# Mutating a nanobody against a YlbF family regulator

Target, a YlbF family regulator from Aciduliprofundum: MTKEDILNKAKELGKALKESDEYKELVEAEKALNEDEETQKLLNDYNAKAQEIQLRQMTGENVNDSMMELQDLEKKIMDSESMKKYSQAEKNFKELIESANQAIVDAMEEEEQKE

Starting nanobody, numbered sequentially along the chain: EVQLVESGGGLVQAGGFLRLSCELRGSVFLSGYNAWFRQAPGKEREFVAGMSFFQYYSEFVKGRFTISRDNAKSTVYLQMSSLKPEDTAIYFCARRFPGDGTSNDEDYAYWGRGTQVTVSS

Computed backbone of the complex, before any changes:
Amino acid sequence: MTKEDILNKAKELGKALKESDEYKELVEAEKALNEDEETQKLLNDYNAKAQEIQLRQMTGENVNDSMMELQDLEKKIMDSESMKKYSQAEKNFKELIESANQAIVDAMEEEEQKE
Amino acid sequence: EVQLVESGGGLVQAGGFLRLSCELRGSVFLSGYNAWFRQAPGKEREFVAGMSFFQYYSEFVKGRFTISRDNAKSTVYLQMSSLKPEDTAIYFCARRFPGDGTSNDEDYAYWGRGTQVTVSS
Repeated sequence: MTKEDILNKAKELGKALKESDEYKELVEAEKALNEDEETQKLLNDYNAKAQEIQLRQMTGENVNDSMMELQDLEKKIMDSESMKKYSQAEKNFKELIESANQAIVDAMEEEEQKE
Repeated sequence: EVQLVESGGGLVQAGGFLRLSCELRGSVFLSGYNAWFRQAPGKEREFVAGMSFFQYYSEFVKGRFTISRDNAKSTVYLQMSSLKPEDTAIYFCARRFPGDGTSNDEDYAYWGRGTQVTVSS
């Protein structure tokens, strides 16, 4: 079996993964996250605050209050429903890929007629 | 086809600043872990900064570089300030999805072509 034959089988697996419930849920969750204007504003605010903190640290300023604001923004982002849905969908899809990788390893190490 | 398109490199004097951009094209997903790596001549490629929704930095650039993300433009930025001659390198954008980022470049599935940053004394 050639390297090209092996890579073609890997592409077939990729196509099968795209048909999974996990993949479909992840596509939907990301669309919902991107359309959630409130969460997107929080993400923009987080990034702006992080940049502000960086600049103030370079001048030797105390940034403790701003660091607390950054943590509050992170918590609000993580508590949003679209972010929760996205995070769970990504975890589920990642676990599916890891299971597929484990199945490959198992197939290579498994002895014939084992049970 | 998934592509990472870098821009913003160039020549700058020590103490100066640059902003690198990495645009993600052709992906179904806007999210994921995006990272900047750099490679100086004769050196190993090394992790600089990365983020999914929150930021992570190597110790040698912490406090001088800021990674940020504009979801509407599918673009990740590296704002570099207080630049030193030792920051001279080709800077590469990389992406991993799904999963968290690492400092190991072998964990990243997509790479940009790189953009040269040169810091003169």

All structures and binding effects here are predictions drawn from modelled interfaces, not measurements.

## Candidate 1

In the binder's CDR1, Phe29 packs against target Tyr23, Leu26, Val27 and Glu30, while Gly32 grazes target Tyr86. In CDR2, Phe54 sits against target Tyr46, Glu74, Ile77 and Met78. Are Phe29Ile, Gly32His and Phe54Asp a gain, a loss or a wash?

Prediction: A large loss. No reliable pose emerges. Putting aspartate among greasy side chains and near target Glu74 is one plausible cause.

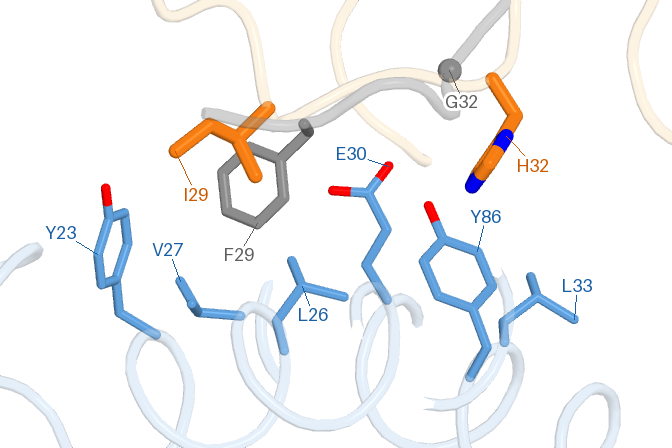
Phe29Ile and Gly32His overlaid on the earlier pose near target Leu26, Glu30 and Tyr86, with old side chains gray, new ones orange and target residues blue. Dashes in these pictures mark polar contacts in a single prediction; some don't hold up in repeat predictions, and the text doesn't count them.

## Candidate 2

In the binder's CDR3, Pro98 touches target Phe93 and Lys94, and Gly99 brushes that lysine. Do Pro98Phe and Gly99Ser weaken or strengthen binding?

Prediction: They strengthen it, and this becomes the running best. Phe98 covers target Glu90, Phe93, Lys94 and Ile97, while Ser99 hydrogen-bonds to Glu90 through backbone and side chain. Broader packing and new hydrogen bonds may both contribute.

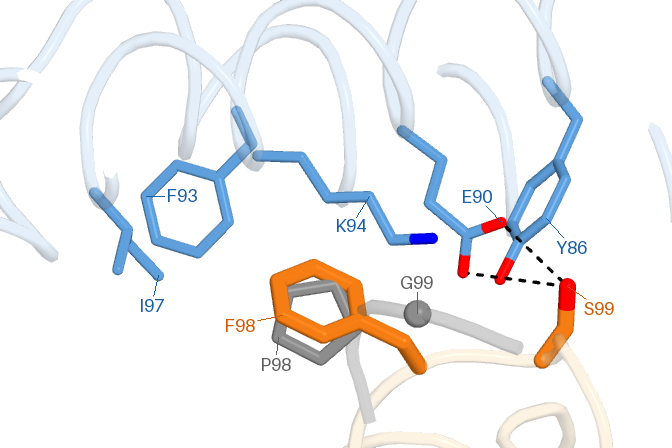
Pro98Phe and Gly99Ser beside target Glu90, Phe93, Lys94 and Ile97.

## Candidate 3

The binder's CDR2 Phe53 packs against target Leu33, Leu43, Met83 and Tyr86, and Phe98 covers the patch around target Phe93. Would Phe53Gln with Phe98Gln make a stronger or weaker binder?

Prediction: Much weaker. Gln53 loses target Leu43, Gln98 finds no lasting partner, and two hydrogen bonds elsewhere disappear. Polar amides probably suit these hydrophobic patches poorly.

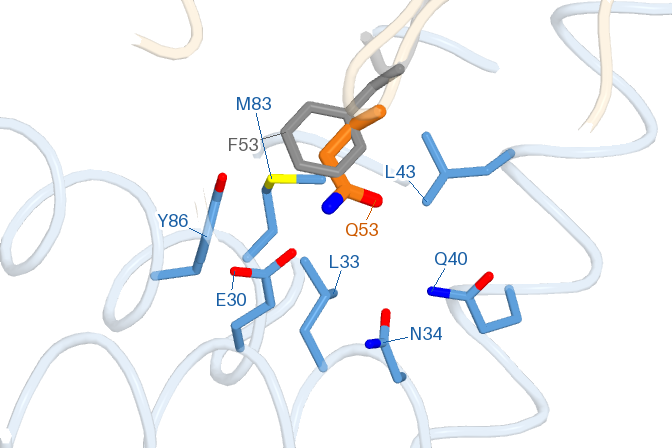
Phe53Gln among target Leu33, Leu43, Met83 and Tyr86.

## Candidate 4

In the running best, Phe29 only skims target Glu30, and CDR2's Gln55 rests on target Asn47. In which direction do Phe29Leu and Gln55Pro push binding?

Prediction: It stays about level, so neither is kept. Leu29 contacts target Leu26, Val27 and Glu30, and Pro55 contacts Tyr46 and Asn47. Losing binder Phe53's backbone hydrogen bond to Asn47 may offset the added packing.

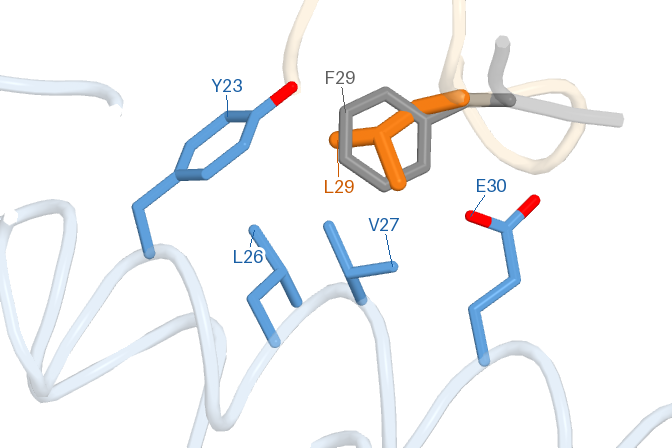
Phe29Leu near target Leu26, Val27 and Glu30.

## Candidate 5

Binder Phe29 still skims target Glu30, while CDR2's Tyr56 has no stable target contact. What do Phe29Leu and Tyr56Thr do to binding?

Prediction: They leave it essentially unchanged and are set aside. Leu29 again reaches target Leu26, Val27 and Glu30, and Thr56 stays off the target. Extra packing here seems worth little.

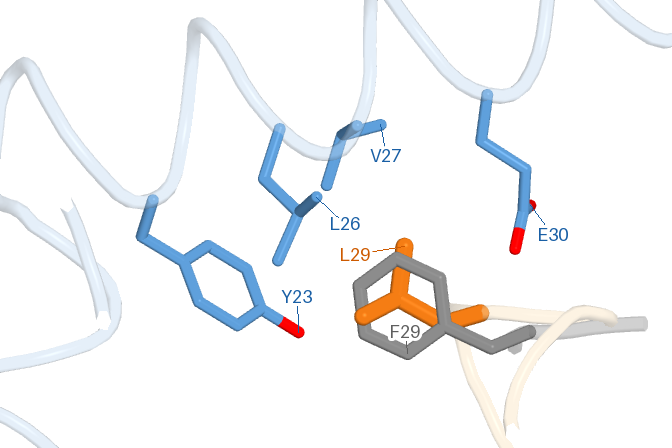
Phe29Leu alongside target Tyr23, Leu26, Val27 and Glu30.

## Candidate 6

Binder Phe53 occupies the patch containing target Tyr86, and Ser99 hydrogen-bonds to target Glu90. Plainly, do Phe53Leu and Ser99Asp help or harm binding?

Prediction: They harm it badly. Leu53 keeps target Leu33, Leu43 and Met83 but misses Tyr86. Asp99 retains only the backbone hydrogen bond and puts a negative charge beside Glu90. Lost packing and repulsion could both matter.

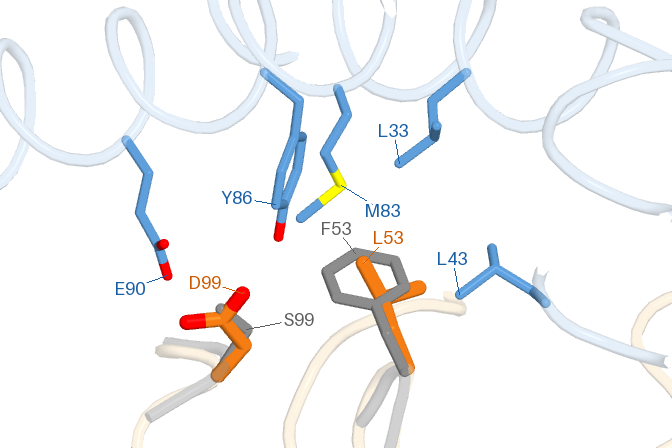
Phe53Leu and Ser99Asp with target Leu33, Leu43, Met83, Tyr86 and Glu90.

## Candidate 7

Binder Phe54 and Phe98 each pack against four target residues, around Ile77 and Phe93 respectively. A quick check on Phe54Tyr with Phe98Tyr: gain, loss or wash?

Prediction: A wash, and the running best stands. Tyr54 touches target Leu43, Tyr46 and Ile77, while Tyr98 keeps only Lys94. Binder Asn71 gains a hydrogen bond to target Asn34. Aromatic replacements appear tolerable, even with thinner packing.

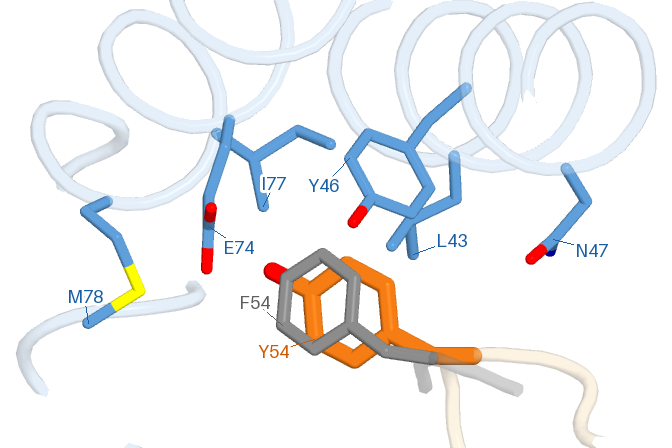
Phe54Tyr near target Leu43, Tyr46 and Ile77.

## Candidate 8

Binder Phe53 lies in its hydrophobic patch, CDR2's Tyr57 leans on target Gln54, and Ser99 bonds to target Glu90. Do Phe53Arg, Tyr57Asn and Ser99Val weaken or strengthen binding?

Prediction: They weaken it sharply. There is no dependable pose to inspect. Burying arginine's charge could be costly, as could losing the ring at 57 or the hydroxyl at 99.

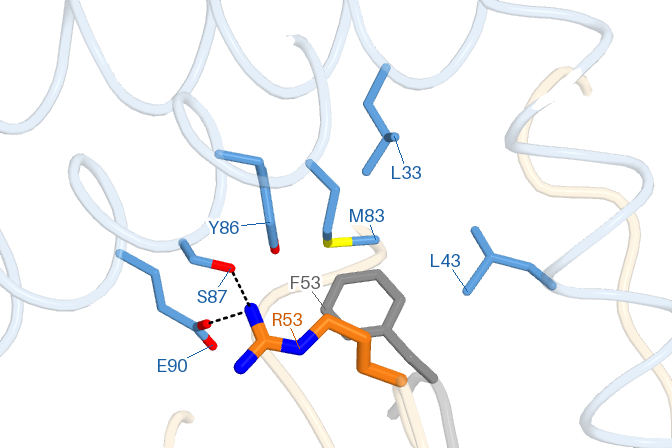
Phe53Arg with target Leu33, Leu43, Met83 and Tyr86.

## Candidate 9

In the binder's CDR1, Leu30 grazes target Glu30, and Tyr33 makes no lasting target contact. With Leu30Asn and Tyr33Phe, is the binder stronger or weaker?

Prediction: Stronger, making this the running best. Neither new residue adds contacts, so the effect may be indirect. Binder Gln55 now hydrogen-bonds to target Asn47, as Phe53's backbone lets go of it, and the backbone of framework Phe65 bonds to target Gln54.

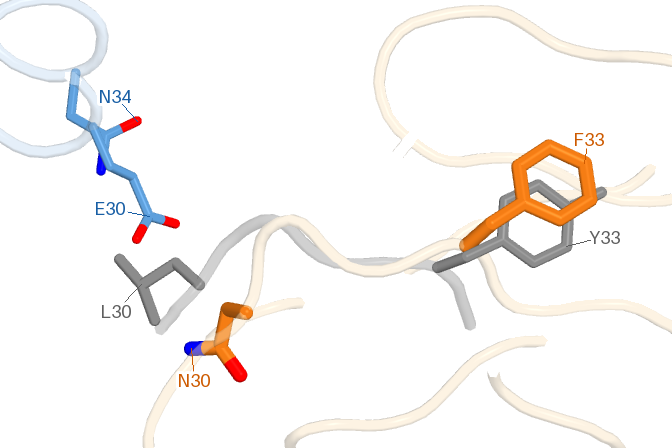
Leu30Asn and Tyr33Phe near target Glu30 and Asn34.

## Candidate 10

Binder Phe29 now packs against target Leu26 and Glu30, and Gln55 bonds to target Asn47. Which way do Phe29Leu and Gln55Pro push binding on this background?

Prediction: Nowhere much, so they are dropped. Leu29 adds target Val27, and Pro55 trades the hydrogen bond for packing on Tyr46 and Asn47. The exchanges seem to balance.

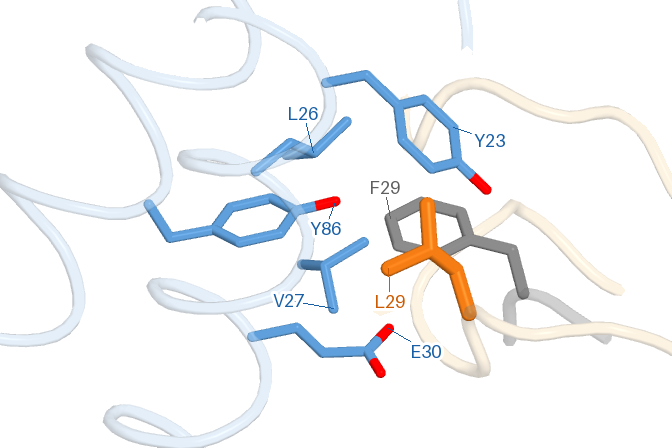
Phe29Leu facing target Leu26, Val27 and Glu30.

## Candidate 11

Binder Phe29 touches target Leu26 and Glu30, CDR1's Ser31 bonds to Glu30 and touches Tyr86, and Phe54 covers the Ile77 patch. What do Phe29Met, Ser31Arg and Phe54Asn do to binding?

Prediction: They impair it severely. Met29 disengages, Arg31 swaps the hydrogen bonds for a salt bridge with target Glu30, and Asn54 keeps only Tyr46. The salt bridge apparently cannot make up for the losses.

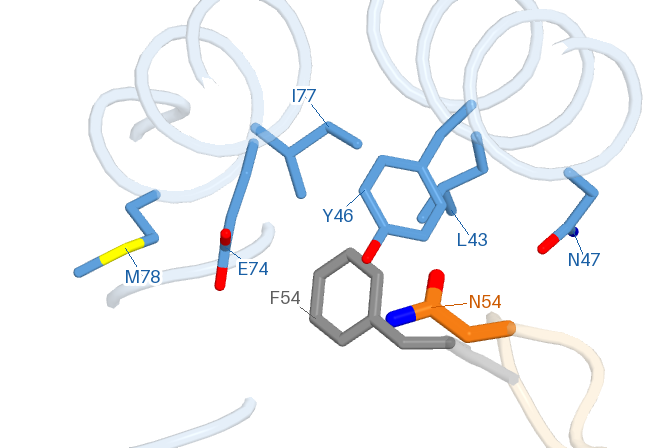
Phe54Asn with target Tyr46, Glu74, Ile77 and Met78.

## Candidate 12

Binder Phe54 packs around target Ile77, while Gln55 and Ser99 hydrogen-bond to target Asn47 and Glu90 respectively. Do Phe54Tyr, Gln55Ile and Ser99Ile help or harm?

Prediction: They harm binding. The pose moves, and both isoleucines pack on the target but hydrogen-bond only through their backbones. Tyr54 repeats its earlier contacts. Since Tyr54 and Pro55 were each tolerated before, losing Ser99's hydroxyl is a reasonable suspect.

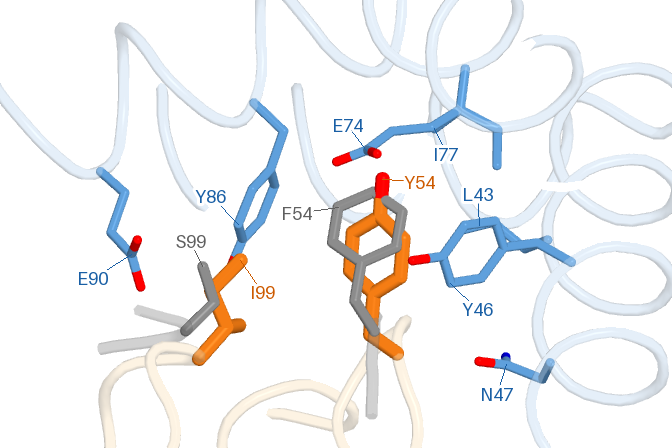
Phe54Tyr and Ser99Ile with target Tyr46, Ile77, Tyr86 and Glu90.

## Candidate 13

Binder Gly32 has no consistent target contact, and Tyr57 rests on target Gln54. Are Gly32Val and Tyr57Gln a gain, a loss or a wash?

Prediction: A loss. Neither new side chain engages the target, and binder Phe65 loses its bond to Gln54, though Thr66 gains one. The missing ring may matter, or valine may strain CDR1.

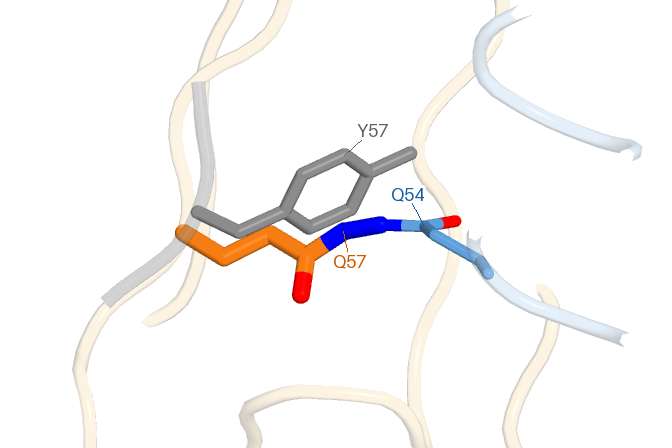
Tyr57Gln beside target Gln54.

## Candidate 14

Binder Gln55 bonds to target Asn47, while CDR2's Ser58 stays clear of the target. Do Gln55Pro and Ser58Ala weaken or strengthen binding?

Prediction: Neither; it holds steady, as does the running best. Pro55 packs on target Tyr46 and Ala58 remains uninvolved. The glutamine's hydrogen bond looks replaceable.

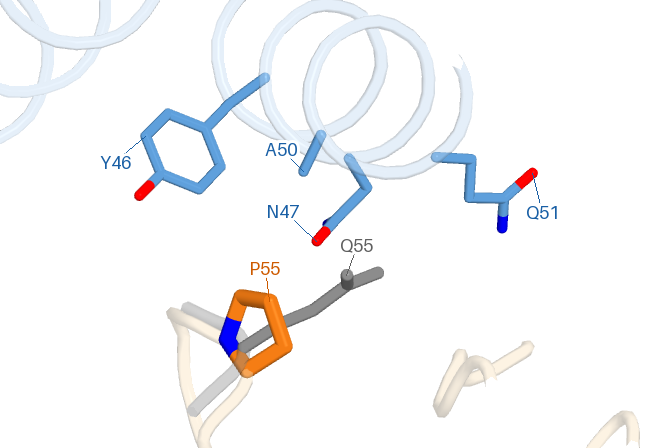
Gln55Pro near target Tyr46 and Asn47.

## Candidate 15

Binder Phe53 and Phe54 cover neighboring patches around target Leu43 and Ile77, and Ser99 bonds to target Glu90. Would Phe53Leu, Phe54Leu and Ser99Glu give a stronger or weaker binder?

Prediction: Far weaker. No convincing pose is found. Leucines may underfill the patches, and glutamate would probably repel target Glu90.

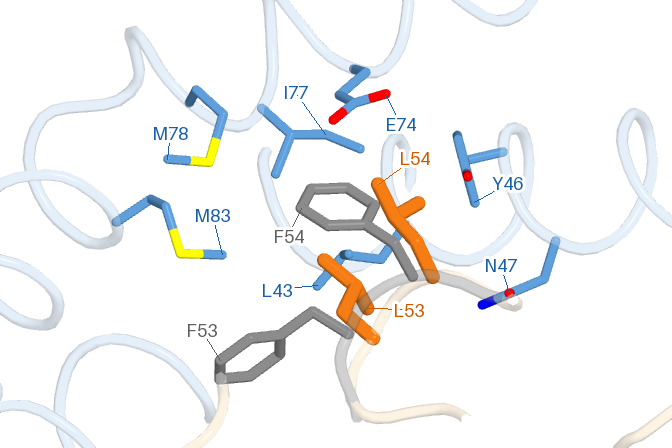
Phe53Leu and Phe54Leu overlaid on the earlier pose by target Leu43, Tyr46, Ile77 and Met83.

## Candidate 16

Binder Phe53 contacts target Leu33, Leu43, Met83 and Tyr86, and Tyr57 contacts target Gln54. In which direction do Phe53Ile and Tyr57Phe push binding?

Prediction: Steeply downward. The binder shifts, neither new residue holds a contact, and its Phe54 loses target Tyr46, Glu74 and Ile77. Position 53 may need a flat ring to seat the whole loop.

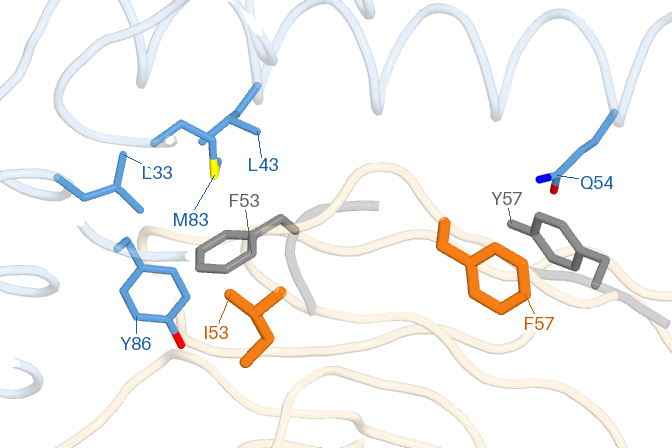
Phe53Ile and Tyr57Phe with target Leu33, Leu43, Gln54, Met83 and Tyr86.

## Candidate 17

Binder Phe29 touches target Leu26 and Glu30, CDR1's Asn34 has no stable target contact, and Tyr57 leans on target Gln54. What do Phe29Leu, Asn34Met and Tyr57Phe do to binding?

Prediction: They enhance it, and all are kept. Phe57 preserves the packing on target Gln54, while Leu29 and Met34 make no persistent contact, so their contacts do not explain the gain. Phe57's tolerance here points to Ile53 as candidate 16's likelier problem.

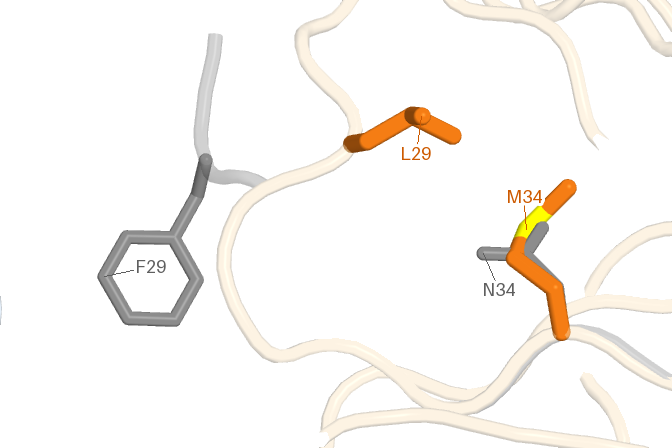
Phe29Leu and Asn34Met, with the earlier binder overlaid on the new pose and no target residue close enough to show.

## What the target wants

Candidate 17 is the overall best, predicted to bind far better than the start, with a confidently modelled interface. It carries Phe29Leu, Leu30Asn, Tyr33Phe, Asn34Met, Tyr57Phe, Pro98Phe and Gly99Ser.

Final sequence: EVQLVESGGGLVQAGGFLRLSCELRGSVLNSGFMAWFRQAPGKEREFVAGMSFFQYFSEFVKGRFTISRDNAKSTVYLQMSSLKPEDTAIYFCARRFFSDGTSNDEDYAYWGRGTQVTVSS

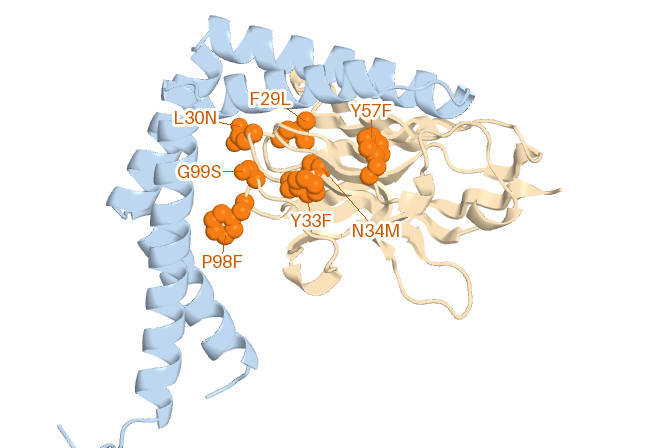
The final complex, with the target pale blue, the binder pale orange and side chains that differ from the start as orange spheres.

The predictions favor aromatic rings on the target's hydrophobic patches. Binder Phe53 covers target Leu33, Leu43, Met83 and Tyr86, and binder Phe54 covers Tyr46, Glu74, Ile77 and Met78. In CDR3, Phe97 meets target Tyr23, Leu26 and Phe93, while Phe98 spans Glu90, Phe93, Lys94 and Ile97. Tyrosine appears tolerable at 54 and 98, and either phenylalanine or tyrosine suits 57, against target Gln54.

They also favor small hydrogen-bond donors facing the target's glutamates: binder Ser31 at Glu30 and Ser99 at Glu90. Binder positions 29 and 55 are more forgiving, accepting leucine and proline respectively.

The changes to avoid are replacing Phe53, removing the rings at 54, 57 or 98, and putting acidic or branched hydrophobic residues at 99. Each appears only in candidates predicted to bind worse, though always alongside other mutations, so individual blame remains an inference.